# Editing a nanobody against a MarR family regulator

The starting design is a 119-residue nanobody (VHH) set against a MarR family transcriptional regulator from Halobacteriales.

Target sequence: MSANSKRSDWDSVESLDWMLSVDDRLLTYFGKHGPGLCPEAAGMLGLHVSFAEKRCETLCDHGFLRKCNTRYHLTDIGQQYLDTDE

Starting design: QVQLVESGGGLVQAGGSLRLSCAASGSISRVLAMGWYRQAPGKQRELVAAIDINGIKKYADSVKGRFTISRDNAKNTVYLQMNSLKPGDTAVYYCNLKKISSSGRVNYWGQGTQVTVSS

The two are predicted to dock like this:
């Protein structure tokens, strides 16, 4: 038995088992560059466009991004996630 | 580095109430969730309650209806209101903070605060 079983239980309870490290990279991108198209973010981050699109939609489903027209915007929650310590 | 400062533990009679507080400071960007775990002697640490960045709350079955987690974002503080306490709630309660770092998901733990419920 490994740390994976305990991590799985923790992630399930926290509803956080969905988040990938690439999601942090996408949120950081939109925080730095403002609202934008997912293919632009994918190009800058070296990601396949179809994969990046799925992650951006997942981030919308969890309330970190919203899609307006064809551009992704940080929500208040997305901005709160990124806010730096002062 | 994240510091978690817990308070509010103590000795209480069965049926009584306590309110735990946990204030987070330090590198507190990218925080996904905060919560409370407890550990009684000879037992594994177990989740009591957690609240994520979206305000979604989770509770262990054994505390549902008696315990309430809440958060003050301006103070980076979470609270655990514990009502109708039972001797089985006796444990060390640990604050937990989950965030994203360059190495993935990381957890920070407080030092723990003792809650003792006498019959």
């Amino acid at each position: 038995m490994s740390a994976n079983s305990k991590r799985s239980d923790w992630d399930s309870v926290e509803s956080l088992d969905w988040m990938l490290s690439v999601d942090d990279r996408l949120l950081t991108y939109f925080g730095k560059h403002g609202p934008g198209l997912c293919p632009e973010a994918a190009g800058m981050l070296g990601l396949h466009v179809s994969f990046a699109e799925k992650r951006c939609e997942t981030l919308c489903d969890h309330g970190f991004l919203r899609k307006c027209n064809t551009r992704y915007h940080l929500t208040d929650i997305g901005q709160q996630y990124l806010d730096t310590d002062e | 580095q994240v510091q978690l400062v817990e308070s509010g533990g103590g000795l209480v009679q069965a049926g009584g109430s306590l309110r735990l507080s946990c204030a987070a400071s330090g590198s507190i960007s990218r925080v996904l969730a905060m919560g409370w775990y407890r550990q009684a002697p000879g037992k594994q640490r177990e989740l009591v309650a957690a609240i994520d960045i979206n305000g979604i709350k989770k509770y262990a079955d054994s505390v549902k209806g008696r315990f309430t987690i809440s958060r003050d974002n301006a103070k980076n503080t979470v609270y655990l209101q514990m009502n109708s306490l039972k001797p089985g709630d006796t444990a060390v309660y640990y604050c937990n903070l989950k965030k994203i770092s360059s190495s993935g998901r990381v957890n920070y733990w407080g030092q723990g605060t003792q809650v003792t419920v006498s019959s």

Residues are numbered sequentially along each chain, not by an antibody scheme. All structures and changes in binding described here are computed predictions, not measurements.

In the binder's CDR1, R30 forms a salt bridge with target D24, hydrogen-bonds to T28 and pairs backbone to backbone with Y81, while L32 rests against L16, M19 and Y81. In CDR2, I53 lies against target F64, I77, Q80 and Y81. In CDR3, I100 meets target M19, D24 and Y81, and R105 reaches the loop running from L16 to M19. Binder Y37 and K98 flank target W10. Each step edits the current lead, the best design so far, and is judged against it.

## Step 1: R105->Q

In terms of predicted binding, R105->Q in CDR3 makes the binder inferior to the starting design. Arginine hydrogen-bonds to the backbone of target L16, D17 and M19, whereas the shorter, neutral glutamine keeps only the M19 bond. Binder K98 gains a salt bridge with D17, but L32 loses target L16. The edit is dropped.

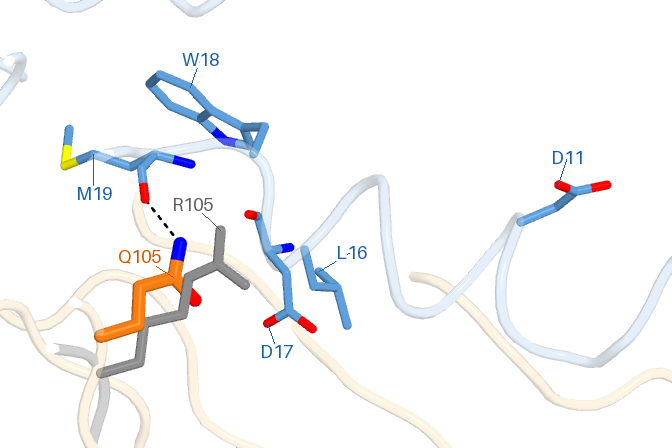
R105->Q near target L16, D17 and M19, with the old side chain gray, the new one orange and target residues blue. Dashes in these pictures mark polar contacts in a single prediction; the description keeps to bonds found in a majority of the models.

## Step 2: R30->N and D52->N

Engineered into the current lead, R30->N in CDR1 and D52->N in CDR2 greatly loosen predicted binding. No reliable pose emerges. Asparagine cannot reproduce R30's salt bridge with target D24, whereas D52 only brushes target S15. The first edit is thus the likelier cause, though the pair cannot be separated. Neither is kept.

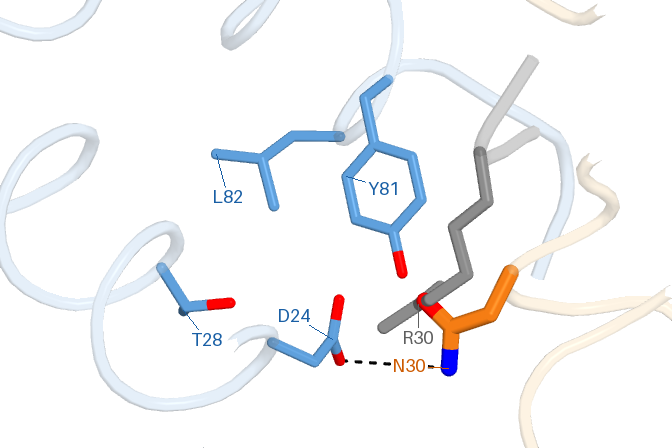
R30->N beside target D24, T28 and Y81.

## Step 3: S27->I and L32->D

The CDR1 edits S27->I and L32->D are predicted to destabilize the complex severely. The binder's placement becomes uncertain. S27 has no lasting target contact, but L32 sits among target L16, M19 and Y81, where burying a carboxylate would probably be costly. Both are discarded without either being tested alone.

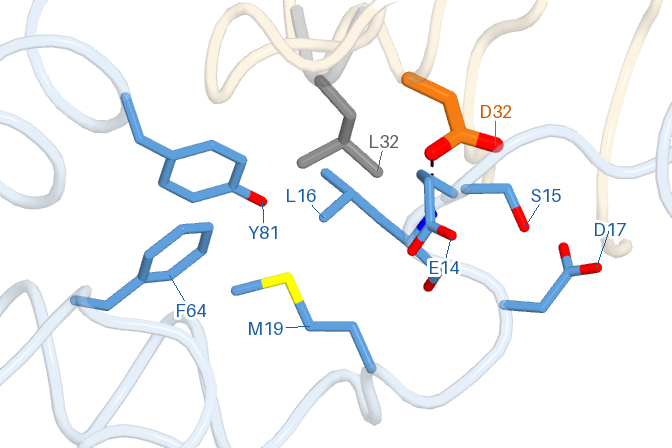
L32->D among target L16, M19 and Y81.

## Step 4: S29->N

For modelled binding, S29->N in CDR1 leaves the binder on par with the current lead. Serine rests against target T84, while asparagine only grazes the stretch from Y81 to T84. This edge of the interface seems to accept either small polar residue. Serine stays.

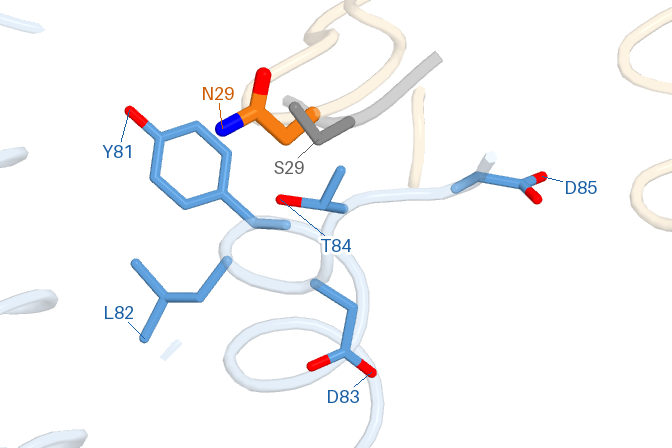
S29->N alongside target Y81 to D85.

## Step 5: N54->R

Introduced into CDR2, N54->R tightens predicted binding. Asparagine's hydrogen bond to the backbone of target H62 gives way to packing against I77. Arginine's long aliphatic stem may cover this nonpolar helix residue in a way that asparagine cannot. The variant becomes the current lead.

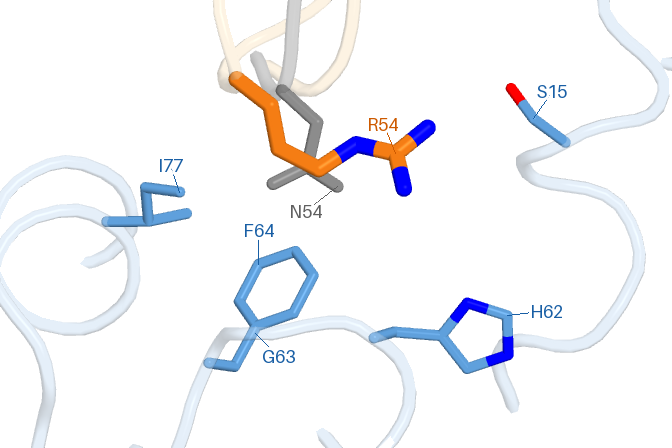
N54->R near target H62, F64 and I77.

## Step 6: I100->M

The computed outcome of I100->M in CDR3 is a complex of about the same stability. Both hydrophobic side chains touch target M19, D24 and Y81. As the pose shifts, binder K58 gains target W10 and R105 forms a salt bridge with D17, while L32 loses F64. These changes may offset one another, and I100 stays.

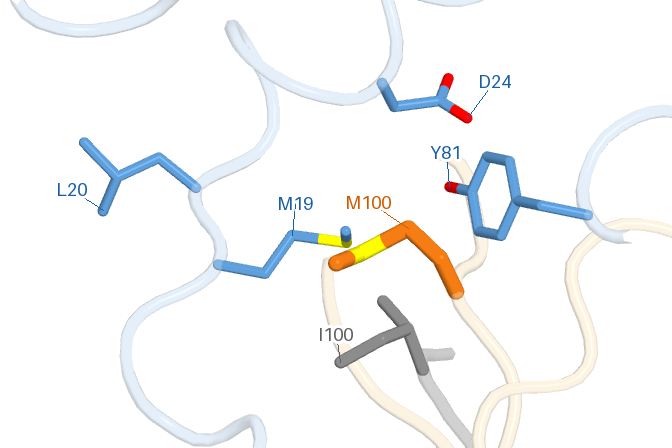
I100->M beside target M19, D24 and Y81.

## Step 7: I53->L

In predicted binding, I53->L in CDR2 makes the binder inferior to the current lead. Leucine meets the same target residues, F64, I77, Q80 and Y81, and the shifted pose even adds a salt bridge from binder R105 to D17. The contacts do not explain the loss, although isoleucine's β-branched shape may fit better. I53 is retained.

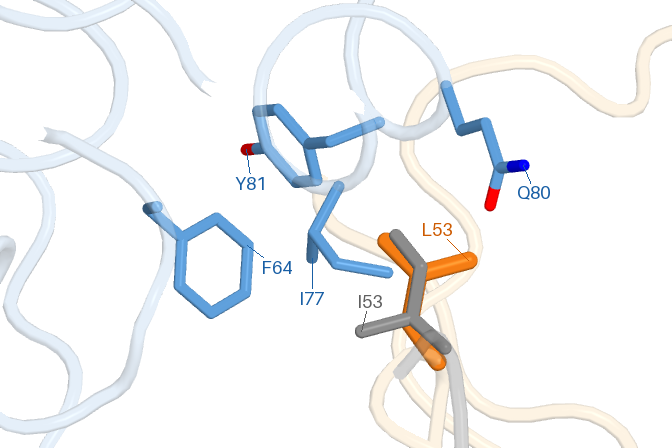
I53->L against target F64, I77, Q80 and Y81.

## Step 8: R105->N

Placed in the current lead, R105->N loosens modelled binding. Here arginine lies against target W10 and D17 and bonds to the backbone of D17 and M19. Asparagine, apparently too short, only skims that loop. The pose moves, bringing binder D52 onto target L16 but costing R30 its packing on D24, L32 on F64 and K98 on W10. The edit is set aside.

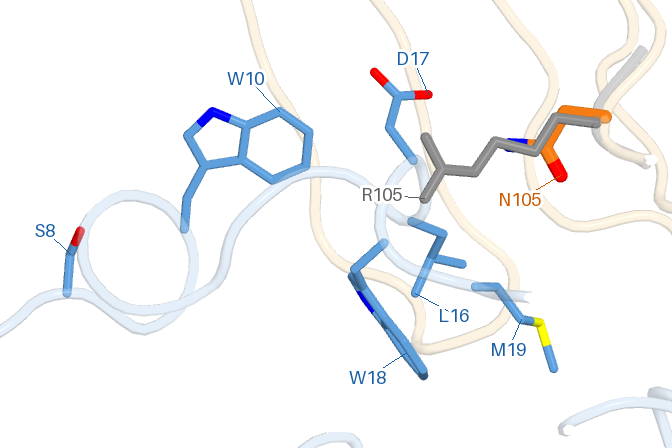
R105->N near target W10, L16, D17 and M19.

## Step 9: I53->G

I53->G is predicted to destabilize the complex greatly. Without a side chain, the position gives up target F64, Q80 and Y81 and scarcely reaches I77. In the altered pose, binder K58 gains W10, but L32 leaves L16 and F64, and R30 no longer packs against D24. Nonpolar bulk here probably helps seat CDR1 too, and I53 remains.

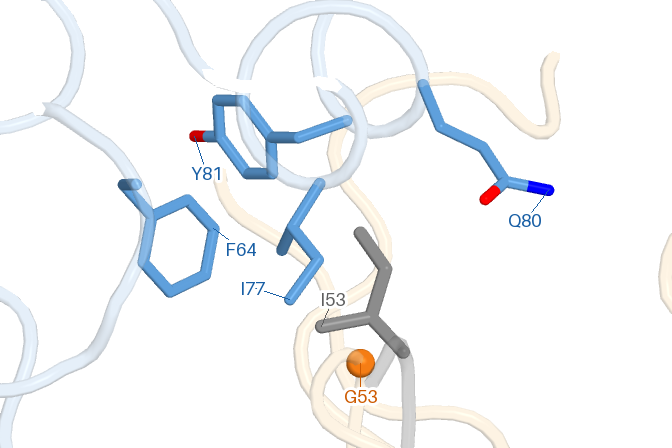
I53->G facing target F64, I77, Q80 and Y81.

## Step 10: V106->L

As modelled, V106->L in CDR3 makes the binder inferior to the current lead. Valine just brushes target W10, and leucine makes no consistent contact. The pose shifts and binder R30 loses its packing against D24, so the effect may be indirect, through the shape of CDR3. Valine is kept.

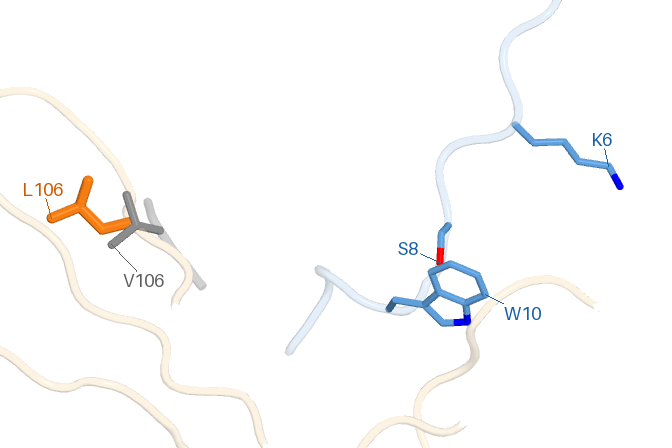
V106->L near target K6, S8 and W10.

## Step 11: R30->P

Engineered into CDR1, R30->P sharply loosens predicted binding. No dependable pose is found. Proline offers neither a charge for target D24 nor a hydrogen-bond donor for T28, and its ring may distort the backbone that pairs with Y81. The edit is rejected.

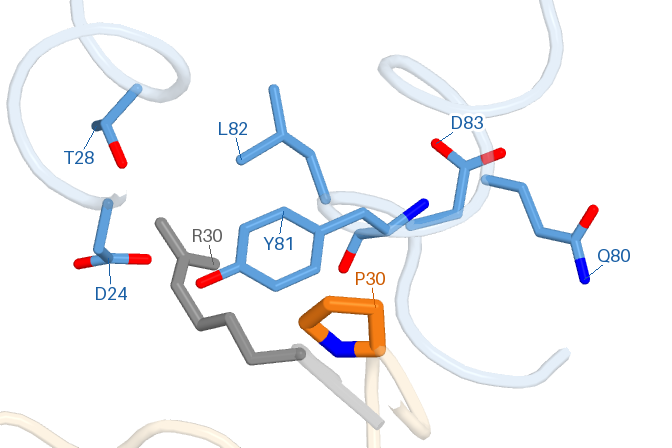
R30->P laid onto the earlier design's pose, near target D24, T28 and Y81.

## Step 12: R30->F

The predicted outcome of R30->F is a far less stable complex. Its arrangement is uncertain. Phenylalanine supplies bulk and an ordinary backbone but cannot bond to target D24 or T28, which suggests that arginine's charged tip matters. R30 stays.

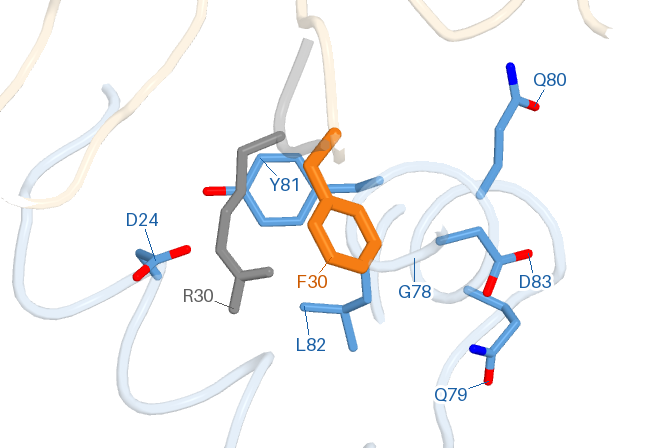
R30->F laid onto the earlier design's pose, near target D24, Y81 and L82.

## Step 13: I28->L and R105->Q

In terms of predicted binding, I28->L in CDR1 and R105->Q in CDR3 make the binder superior to the current lead. Residue 28 only grazes target D83 in either form. Glutamine gives up arginine's contacts with W10 and D17 and hydrogen-bonds to the backbone of L16 and M19. The pose shifts so that binder D52 and R54 both settle against target L16, while L32 loses F64, K98 loses W10 and I100 loses Y81.

R105->Q alone is unfavorable in step 1, so the difference may lie in L28, in the R54 now present, or in their combination. Both edits are carried forward.

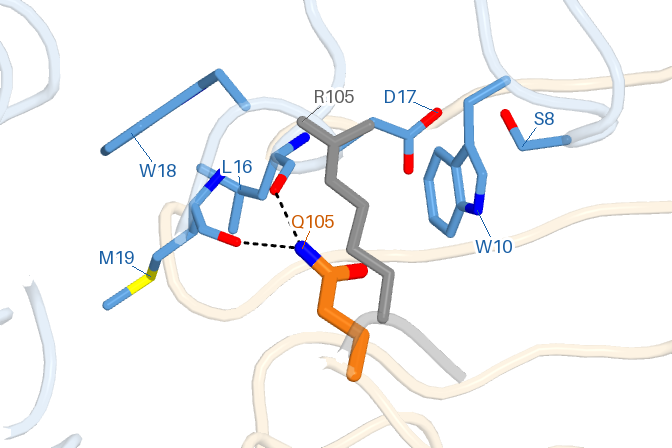
R105->Q beside target W10, L16, D17 and M19.

## Step 14: K58->R and Q105->I

Built into the current lead, K58->R in CDR2 and Q105->I in CDR3 greatly loosen computed binding. Lysine lies against target W10 and D11, whereas arginine only skims that region. Isoleucine touches D17 but cannot make glutamine's hydrogen bonds to the target backbone. Binder I100 regains Y81, yet R30 loses packing on D24, L32 loses L16, and R54 loses a bond to the E14 backbone. Either edit could be responsible, and neither is kept.

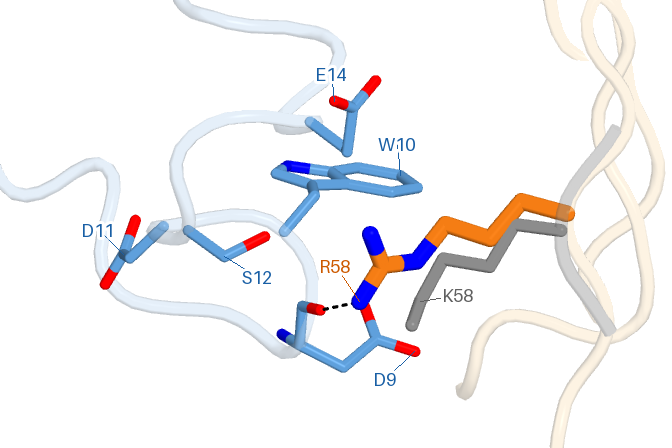
K58->R near target D9, W10, D11, S12 and E14.

## Step 15: I100->Y

I100->Y is predicted to destabilize the complex severely. Tyrosine keeps isoleucine's contacts with target M19 and D24, adds S21 and Y81, and bonds to the S21 backbone. Elsewhere, although binder K58 gains V13, L32 loses M19, D52 loses L16 and I53 loses F64. The rigid ring may win its own contacts by displacing its neighbors. It is dropped.

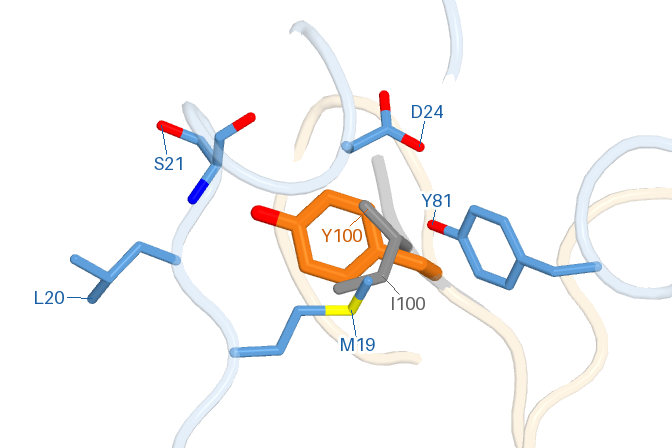
I100->Y against target M19, S21, D24 and Y81.

## Step 16: R30->F and L32->K

In modelled binding, R30->F with L32->K makes the binder far inferior to the current lead. No credible pose results. The edits remove the salt bridge to target D24 and bring a charge toward L16, M19 and Y81. Since R30->F alone is already very damaging in step 12, lysine's share is unknown. Both are discarded.

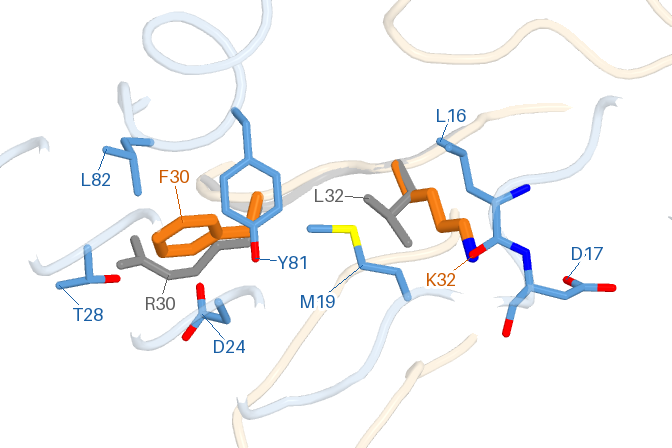
R30->F and L32->K laid onto the earlier design's pose, near target L16, M19, D24 and Y81.

## Step 17: R54->F

Introduced into the current lead, R54->F greatly loosens predicted binding. Arginine now spans target L16 and I77 and bonds to the E14 backbone. Phenylalanine keeps I77 but otherwise turns to H62, G63 and F64. In the shifted pose, binder D52 loses L16, I53 loses F64 and Q105 loses its M19 bond. Nonpolar surface alone seems insufficient here, and R54 stays.

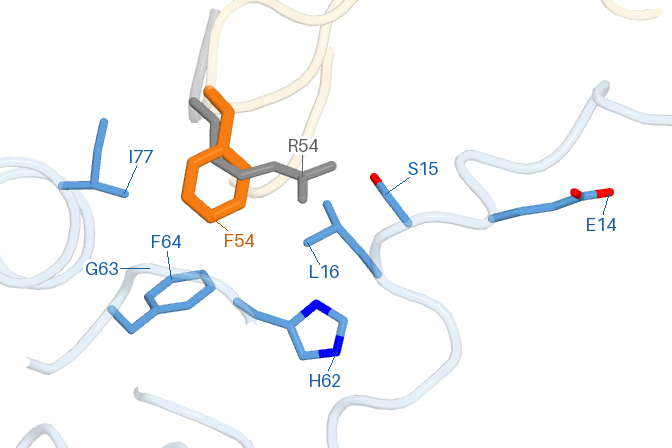
R54->F among target E14, L16, H62, F64 and I77.

## Step 18: R30->Y

The computed outcome of R30->Y is a greatly destabilized complex. The binder again has no reliable placement. Tyrosine can donate a hydrogen bond, but that apparently cannot replace arginine's charge and reach toward target D24 and T28. The edit is not adopted.

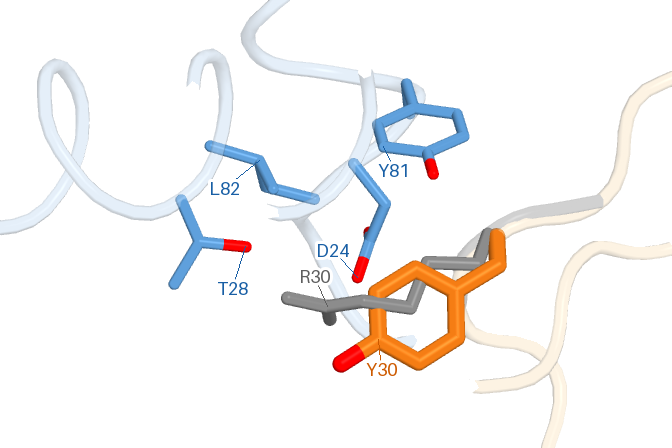
R30->Y laid onto the earlier design's pose, near target D24, T28 and Y81.

## Step 19: I100->M

In terms of predicted binding, I100->M makes the binder superior to the current lead. Isoleucine here reaches only target M19 and D24, while methionine also covers L20, S21 and Y81. Binder R54 gains a hydrogen bond to target H62. The same edit is neutral in step 6, where isoleucine already touches Y81, so the flexible methionine probably fills room left by the shift in step 13. It is kept.

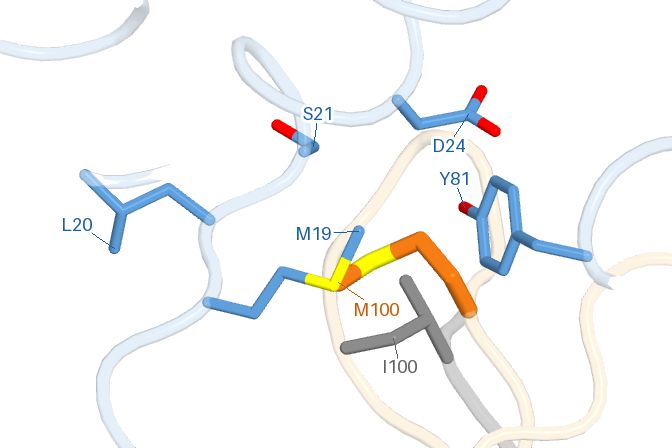
I100->M against target M19, L20, S21, D24 and Y81.

## The final design

The best design overall carries I28->L, N54->R, I100->M and R105->Q. It is predicted to bind far better than the starting design, with a confidently modelled interface.

Final sequence: QVQLVESGGGLVQAGGSLRLSCAASGSLSRVLAMGWYRQAPGKQRELVAAIDIRGIKKYADSVKGRFTISRDNAKNTVYLQMNSLKPGDTAVYYCNLKKMSSSGQVNYWGQGTQVTVSS

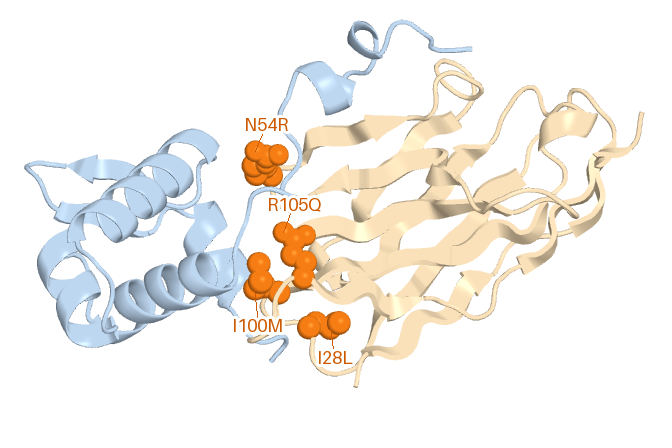
The final complex, with the target pale blue, the binder pale orange and side chains that differ from the start as orange spheres.

## What this target wants from a binder

The predictions favor arginine at binder position 30, bonding to target D24 and T28 while its backbone pairs with Y81. Every variant lacking it loses a reliable pose. Around it they favor nonpolar side chains of moderate size: leucine at 32 against target L16, M19 and Y81, isoleucine at 53 against F64, I77, Q80 and Y81, and, in the final pose, methionine at 100 along M19 to D24.

Toward the target's E14 to M19 loop, they favor long side chains with polar tips. Arginine at 54 combines packing on L16 with hydrogen bonds to E14 and H62. Position 105 bonds to the loop's backbone through arginine or glutamine, and the better choice depends on the rest of the binder.

They disfavor aromatic rings at 30, 54 and 100, leucine or glycine at 53, asparagine at 105 and leucine at 106. Charge at 32 and isoleucine at 105 also look risky, although each appears only alongside another edit.